The target is a lipocalin family protein from Flavobacteriia, possibly a single domain of it.

Target sequence: MKSAKLKSLKRLTRILGLSVFLFLVACEEDPINVDDRTQWLGAWVCNETSGDFAPQSYTITVYEGVQLDEITITGLHNEGTSWTIDANVYNRQLQIPSQTVDGLTISGSGSINSTGEQVNMTFTFNDGTGADNVVAYWTR

Starting minibinder sequence: DEELEEMMKKMREFVKNNNDLEEFFKMKREFRKLYHKKLNEASQENSKEARELQEKFQQYLEEFRQLYIEIMKKQKQ

This is the structural model for those sequences.
């Protein structure tokens, strides 16, 4: 049962956030309220064109993350559907902050085109035996 | 594919007797190189074979994850 208190808390939090924003920063273009994730979501075919295993193609899936600028990507570098990493998106830019998941380290960056139909990216993948510098594109 | 299965067998035996994560990932990388070569050959000759190989590879990836977990359990001790 989601109570009226929960709805009231959400509204109060938004009001307080607006008030603090007005005191600290002019309310022109506030990027912290922008959710650019929608065009990234869903299944893609990832095509690696450079790297240790290129050429290779495989399916990846993008989900919403916890924060408004956060997504998760499953299966990048053909590591399977159980390997999930975090990334940040803003406008049409993608950043994979350096992270280690199940002993595998990855970082990278990319962009989505204006139609939302192609992503171009690079990433560095390291399993401890050496860096694999990958160039890839995603299509849908 | 008999060659990939034999390599997987060696990796399973390695993990039973070892917890060297770096060596595990070296073996995994060699497996992936062999897979890539076989997939490329199959893709040029028989698209059904290529799809079956891709599907089997997804099973191997899950097994790699389980072997990784096993190594991590040993290293926590």
């Amino acid at each position: 049962m989601k109570s009226a208190k929960l709805k009231s808390l959400k509204r109060l939090t938004r009001i307080l956030g607006l008030s603090v924003f007005l005191f600290l920063v002019a309310c022109e273009e506030d990027p912290i309220n922008v959710d650019d994730r929608t065009q990234w979501l869903g299944a893609w075919v990832c095509n690696e064109t450079s790297g240790d295993f290129a050429p290779q193609s495989y399916t990846i899936t993008v989900y919403e993350g916890v924060q408004l600028d956060e997504i998760t990507i499953t299966g990048l570098h053909n590591e399977g559907t159980s390997w999930t990493i975090d990334a940040n998106v803003y406008n049409r830019q993608l950043q994979i902050p350096s992270q280690t998941v199940d002993g595998l380290t990855i970082s990278g960056s990319g962009s989505i085109n204006s139609t939302g139909e192609q992503v171009n990216m690079t990433f560095t993948f390291n399993d401890g035996t050496g860096a694999d510098n990958v160039v890839a594109y995603w299509t849908r | 594919d008999e060659e990939l299965e034999e390599m997987m067998k060696k990796m399973r035996e390695f993990v039973k007797n070892n917890n060297d994560l770096e060596e595990f990932f070296k073996m995994k990388r060699e497996f992936r190189k062999l897979y890539h070569k076989k997939l490329n050959e199959a893709s040029q000759e028989n698209s059904k074979e290529a799809r079956e190989l891709q599907e089997k590879f997804q099973q191997y990836l899950e097994e790699f994850r389980q072997l990784y977990i096993e190594i991590m359990k040993k290293q926590k001790q």

All structures and effects described here come from computational prediction, and no binding was measured.

Round 1 makes two replacements in the binder, H36->W and Y68->R, and is predicted to diminish binding sharply. Originally, H36 in helix 2 rests against the target's F53 and P55 and hydrogen-bonds to their backbone, while Y68 in helix 3 lies over the target's D102 and G103. The variant cannot be placed reliably, so neither replacement can be singled out.

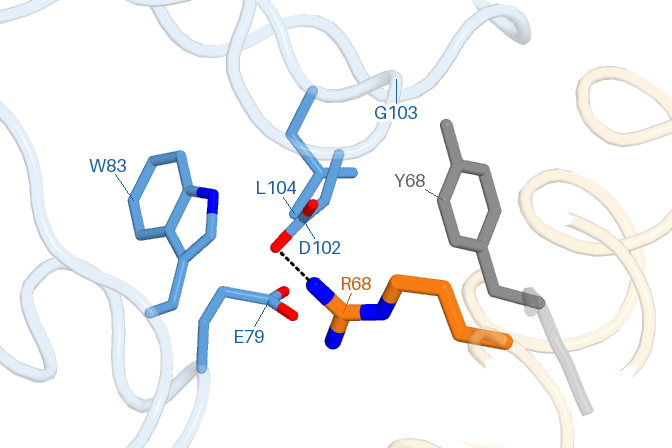
Y68->R near target residues D102, G103 and L104, with the old side chain gray, the new one orange and the target's residues blue. Each close-up shows one of several predicted models, with close polar atoms joined by dashes; the text goes by what most predictions agree on, which may be fewer bonds.

Round 2 tries R65->E and Y68->F on the starting design, for a large predicted loss. Without its hydroxyl, F68 keeps contact with the target's D102 but loses the hydrogen bond to the G103 backbone. E65 hydrogen-bonds to the target's S82, while the binder's E62 stops doing so. Both the missing hydroxyl and the added negative charge near an acidic surface could contribute.

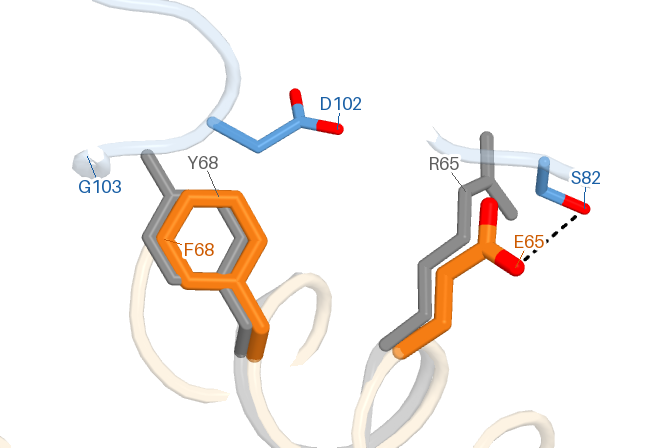
Y68->F and R65->E with target residues S82, D102 and G103.

In round 3, H36->V makes the modelled interaction stronger. Valine gives up histidine's backbone hydrogen bonds and its contact with the target's P55, keeping only F53. A compact nonpolar group may suit that aromatic ring better, and polar groups pay a price for shedding water even when they form hydrogen bonds. This becomes the best design so far.

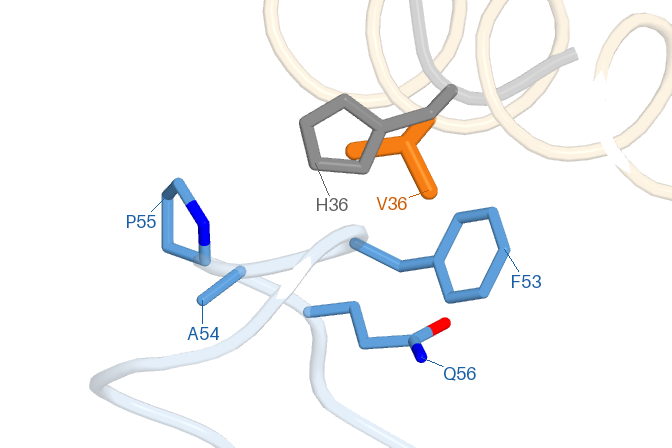
H36->V beside target residues F53, A54 and P55.

Round 4 combines R32->V, L61->Q and E62->S, and predicted binding falls steeply. The binder's R32 forms a salt bridge with the target's E79 and a hydrogen bond to the H77 backbone, whereas valine retains only the contact with F53. Q61 adds a hydrogen bond to the target's N78 backbone, and S62 makes no lasting contact. The binder's R29 also loses its bonds to the target's D127, T129 and G130, so the damage appears to spread.

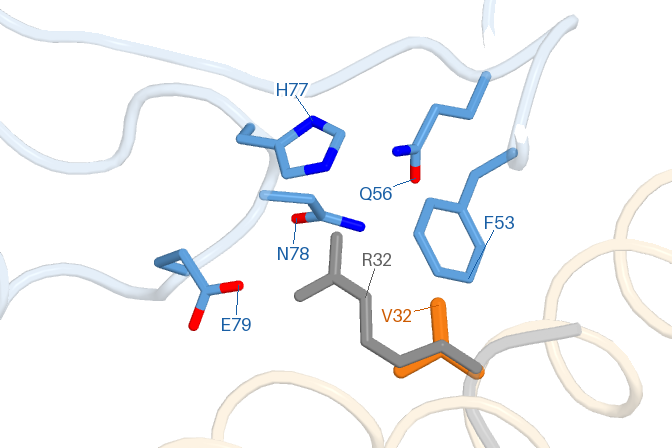
R32->V with target residues F53, H77 and E79.

With V36->P, round 5 brings a large predicted loss. Proline only grazes the target's F53 and P55, and the binder's F57 loses contact with the target's N78. Lacking a backbone NH, proline probably distorts helix 2, which carries much of the interface.

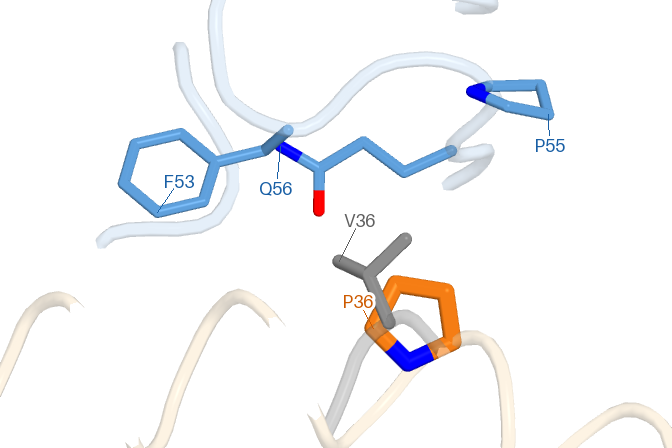
V36->P near target residues F53 and P55.

Round 6 introduces F25->A, K28->F and R29->P, and the modelled interaction gets much weaker. In the best design so far, F25 lies against the target's L104 and D127, K28 pairs with E79, and R29 forms salt bridges with D52 and D127. No dependable complex emerges for the variant, which plausibly suffers from both losing these side chains and gaining a proline in helix 2.

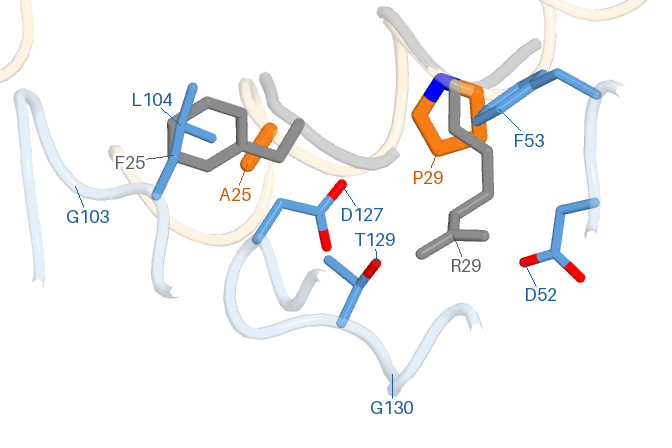
R29->P and F25->A, laid onto the earlier design's pose, with target residues D52, F53, L104 and D127.

Round 7, with E22->Q, K26->E and F57->M, leaves predicted binding about level. Q22 remains at the fringe of the target's T129 loop, and M57 only brushes the target's N78, where phenylalanine sat more snugly. E26 touches the target's T129 just as lysine did, suggesting that this contact depends little on charge. The replacements are not kept.

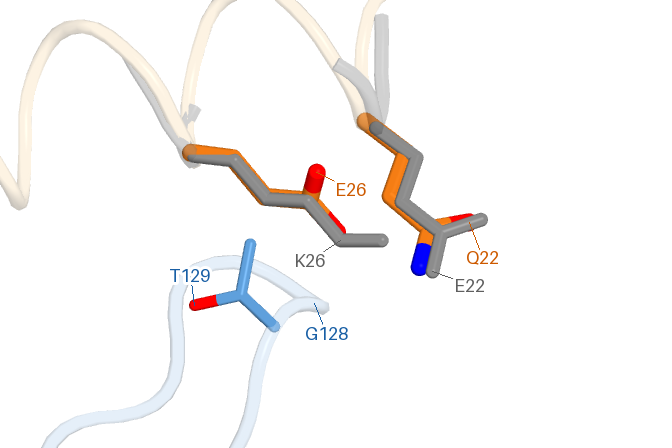
K26->E and E22->Q beside target residues G128 and T129.

F25->M and K28->L, in round 8, are predicted to diminish binding greatly. Methionine still reaches the target's D127 but no longer L104. Leucine cannot reproduce lysine's salt bridge with the target's E79 and finds no other partner. This round alone cannot tell which loss matters more.

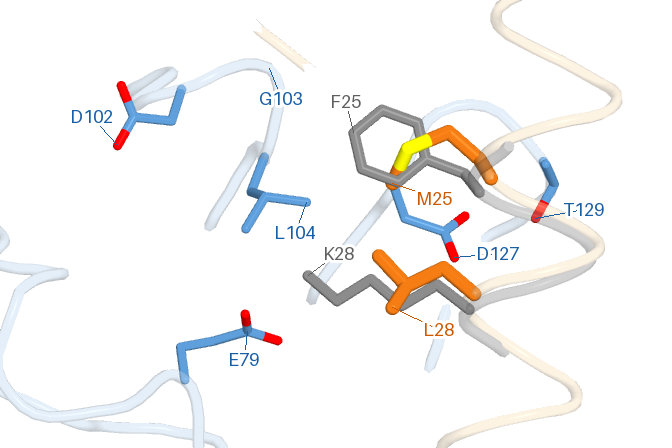
F25->M and K28->L with target residues E79, L104 and D127.

Round 9 tests F25->K, R29->L and K33->V, giving another large predicted loss. The replacements put a charge where the binder met the target's nonpolar L104, remove the charge that paired with D52 and D127, and shorten a side chain that touched F53. These are plausible mismatches, but the variant's placement is too uncertain to separate them.

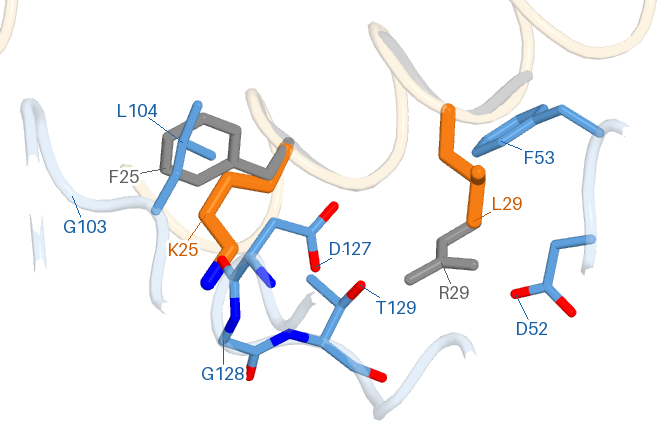
R29->L and F25->K, laid onto the earlier design's pose, with target residues D52, F53, L104 and D127.

Round 10 brings F25->W, R29->M and V36->I, and the modelled interaction weakens markedly. W25 adds contact with the target's G103 and a hydrogen bond to the D127 backbone, and I36 extends to the target's Q56. M29, however, merely touches the target's T129, with none of arginine's salt bridges or hydrogen bonds. The extra contacts apparently cannot make up for that network.

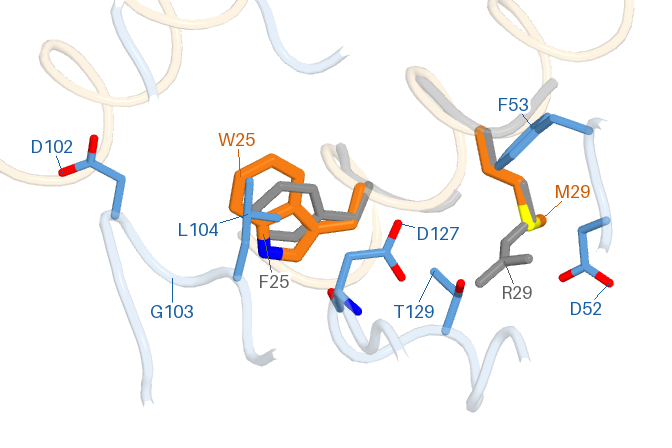
F25->W and R29->M with target residues D52, L104, D127 and T129.

In round 11, K28->I, F57->W and L61->I produce a predicted loss. W57 gains hydrogen bonds to the target's N78, and I61 sits against the target's E79 as leucine did. I28 gives up the salt bridge to that glutamate, which is the likeliest cost and one shared with round 8.

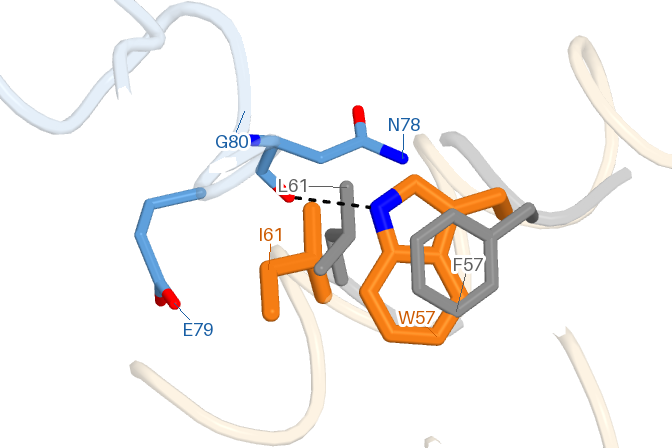
L61->I and F57->W with target residues N78, E79 and G80.

Round 12 pairs L61->I with R65->L and is predicted to boost binding. I61 holds on to the target's E79, while position 65 shifts its contact from the target's S82 to D102. The binder's E62 gains hydrogen bonds to the backbone of the target's T81 and S82, hinting that helix 3 settles better against this loop. Neither replacement can take sole credit, and both are carried forward.

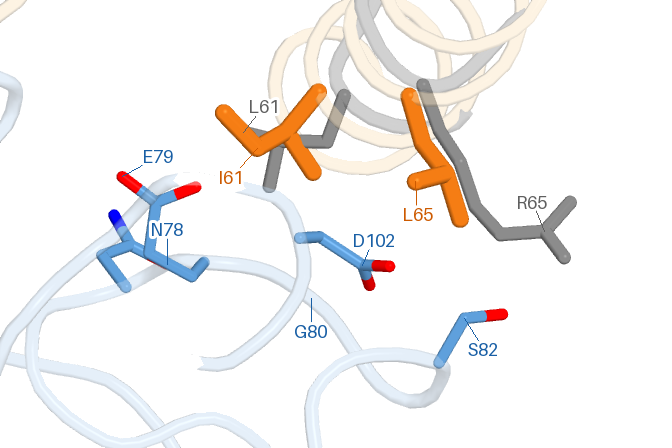
L61->I and R65->L with target residues E79, S82 and D102.

E22->T and F25->M make no clear difference to predicted binding in round 13, and are set aside. T22 stays at the edge of the target's T129, and M25 again keeps the target's D127 while losing L104. Since methionine is tolerated here, K28->L becomes the likelier cause of the loss in round 8, although the surrounding sequence differs.

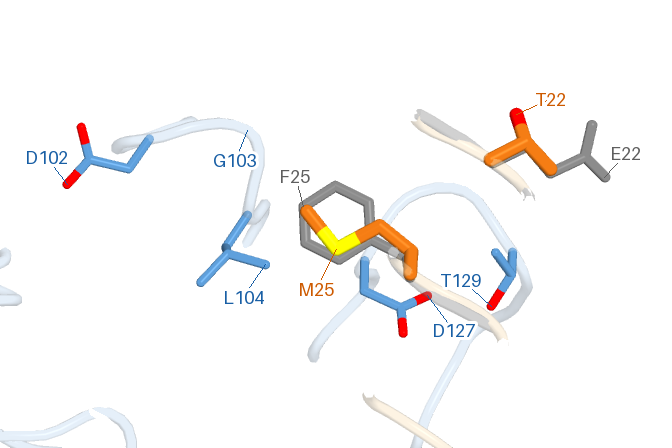
F25->M and E22->T with target residues L104, D127 and T129.

Round 14 makes the single replacement Y68->H, and predicted binding drops sharply. Histidine hydrogen-bonds to the backbone of the target's D102 instead of G103, and touches L104. Further along the interface, the binder's E62 loses its bonds to the target's S82, and F57 leaves the target's N78. Tyrosine's length and hydroxyl seem to hold helix 3 in a position that the shorter ring cannot maintain.

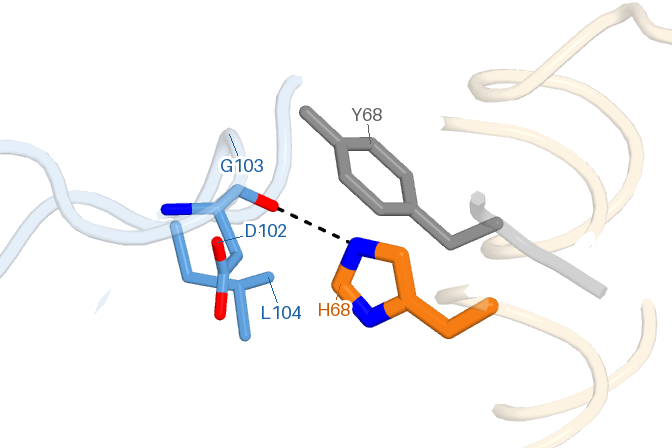
Y68->H with target residues D102, G103 and L104.

Round 15 applies E22->I, L65->R and I69->K, for a predicted gain. I22 settles against the target's G128, whereas glutamate only skimmed T129. The restored R65 now forms salt bridges with the target's E79 and D102, hydrogen-bonds to S82 and lies against W83, far more than it did in the starting design. K69 makes no stable contact, though its charge may complement the acidic surface. The contribution of each is unresolved, and all three enter the best design so far.

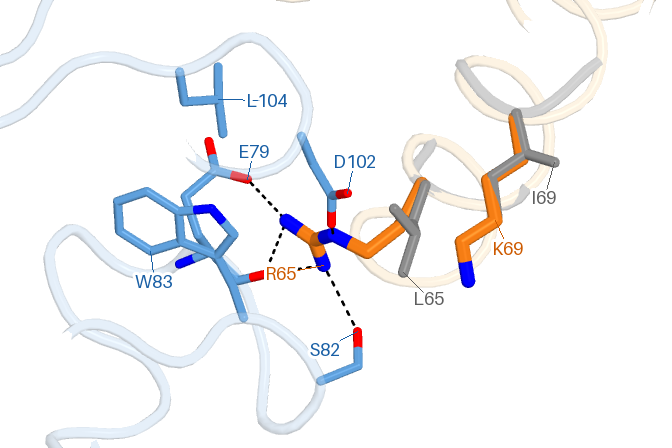
L65->R and I69->K with target residues E79, S82, W83 and D102.

With K28->Q and F57->Y in round 16, the modelled interaction gets much weaker. Y57 meets the target's N78 much as phenylalanine did, but Q28 hardly reaches the target's E79. A neutral polar group appears to be no substitute for lysine's positive charge.

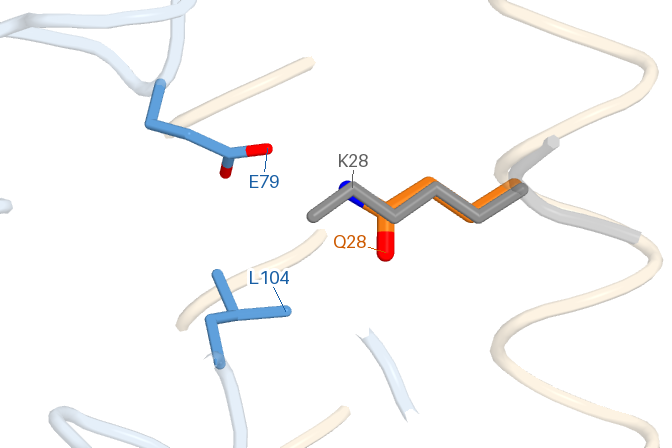
K28->Q with target residues E79 and L104.

Round 17 tries N40->F, and predicted binding is essentially unchanged. Asparagine only brushes the target's P55, and phenylalanine makes no persistent contact. A large nonpolar group probably offers little without a surface to cover, and N40 stays.

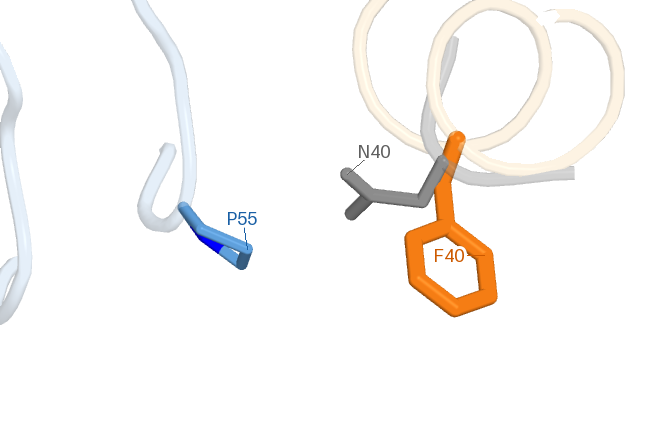
N40->F near target residue P55.

Round 18 combines K28->I and F57->Y, and the result is a large predicted loss. Y57 still rests against the target's N78, but the salt bridge from position 28 to the target's E79 is gone, as is the bond from the binder's E62 to the target's T81 backbone. Every variant lacking K28 fares worse, although none changes it alone, so Y57 may share the blame.

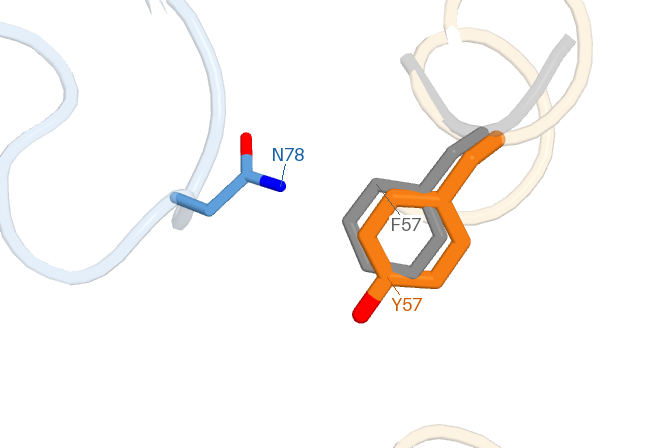
F57->Y beside target residue N78.

The best design overall comes from round 15 and is predicted to bind far more strongly than the start, with a confidently modelled interface. It carries E22->I, H36->V, L61->I and I69->K, with position 65 back at arginine.

Final sequence: DEELEEMMKKMREFVKNNNDLIEFFKMKREFRKLYVKKLNEASQENSKEARELQEKFQQYIEEFRQLYKEIMKKQKQ

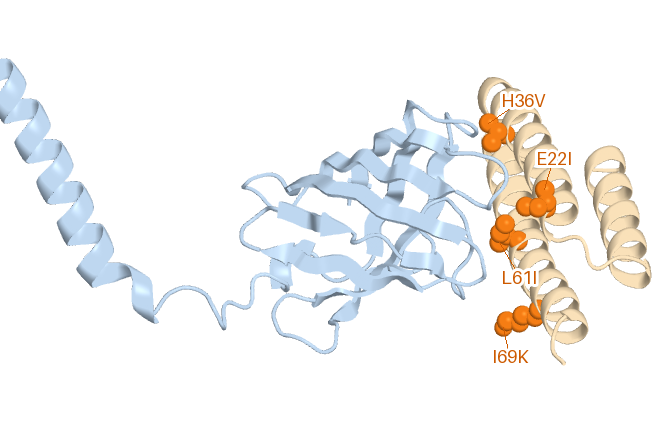
The final complex, with the target pale blue, the binder pale orange and side chains that differ from the start as orange spheres.

The predictions favor a binder that meets this target's acidic loops with long, positively charged side chains. The binder's K28, R32 and R65 converge on the target's E79, with R65 also reaching D102, while R29 pairs with the target's D52 and hydrogen-bonds to T129. Position 65 can also accommodate leucine. The binder's Y68 is favored for its fit against the target's D102 and G103, and Q58 and E62 supply hydrogen bonds to the target's N78 and the T81–S82 stretch.

Around these polar contacts, the predictions favor moderately sized nonpolar groups on the binder: V36 against the target's F53, I61 against E79, I22 against G128, and phenylalanine or methionine at position 25 beside D127. Positions 26 and 40 appear more forgiving. They disfavor proline within helix 2, substitutes for Y68, and removing the positive charge at 28, 29 or 32, even when other replacements add contacts.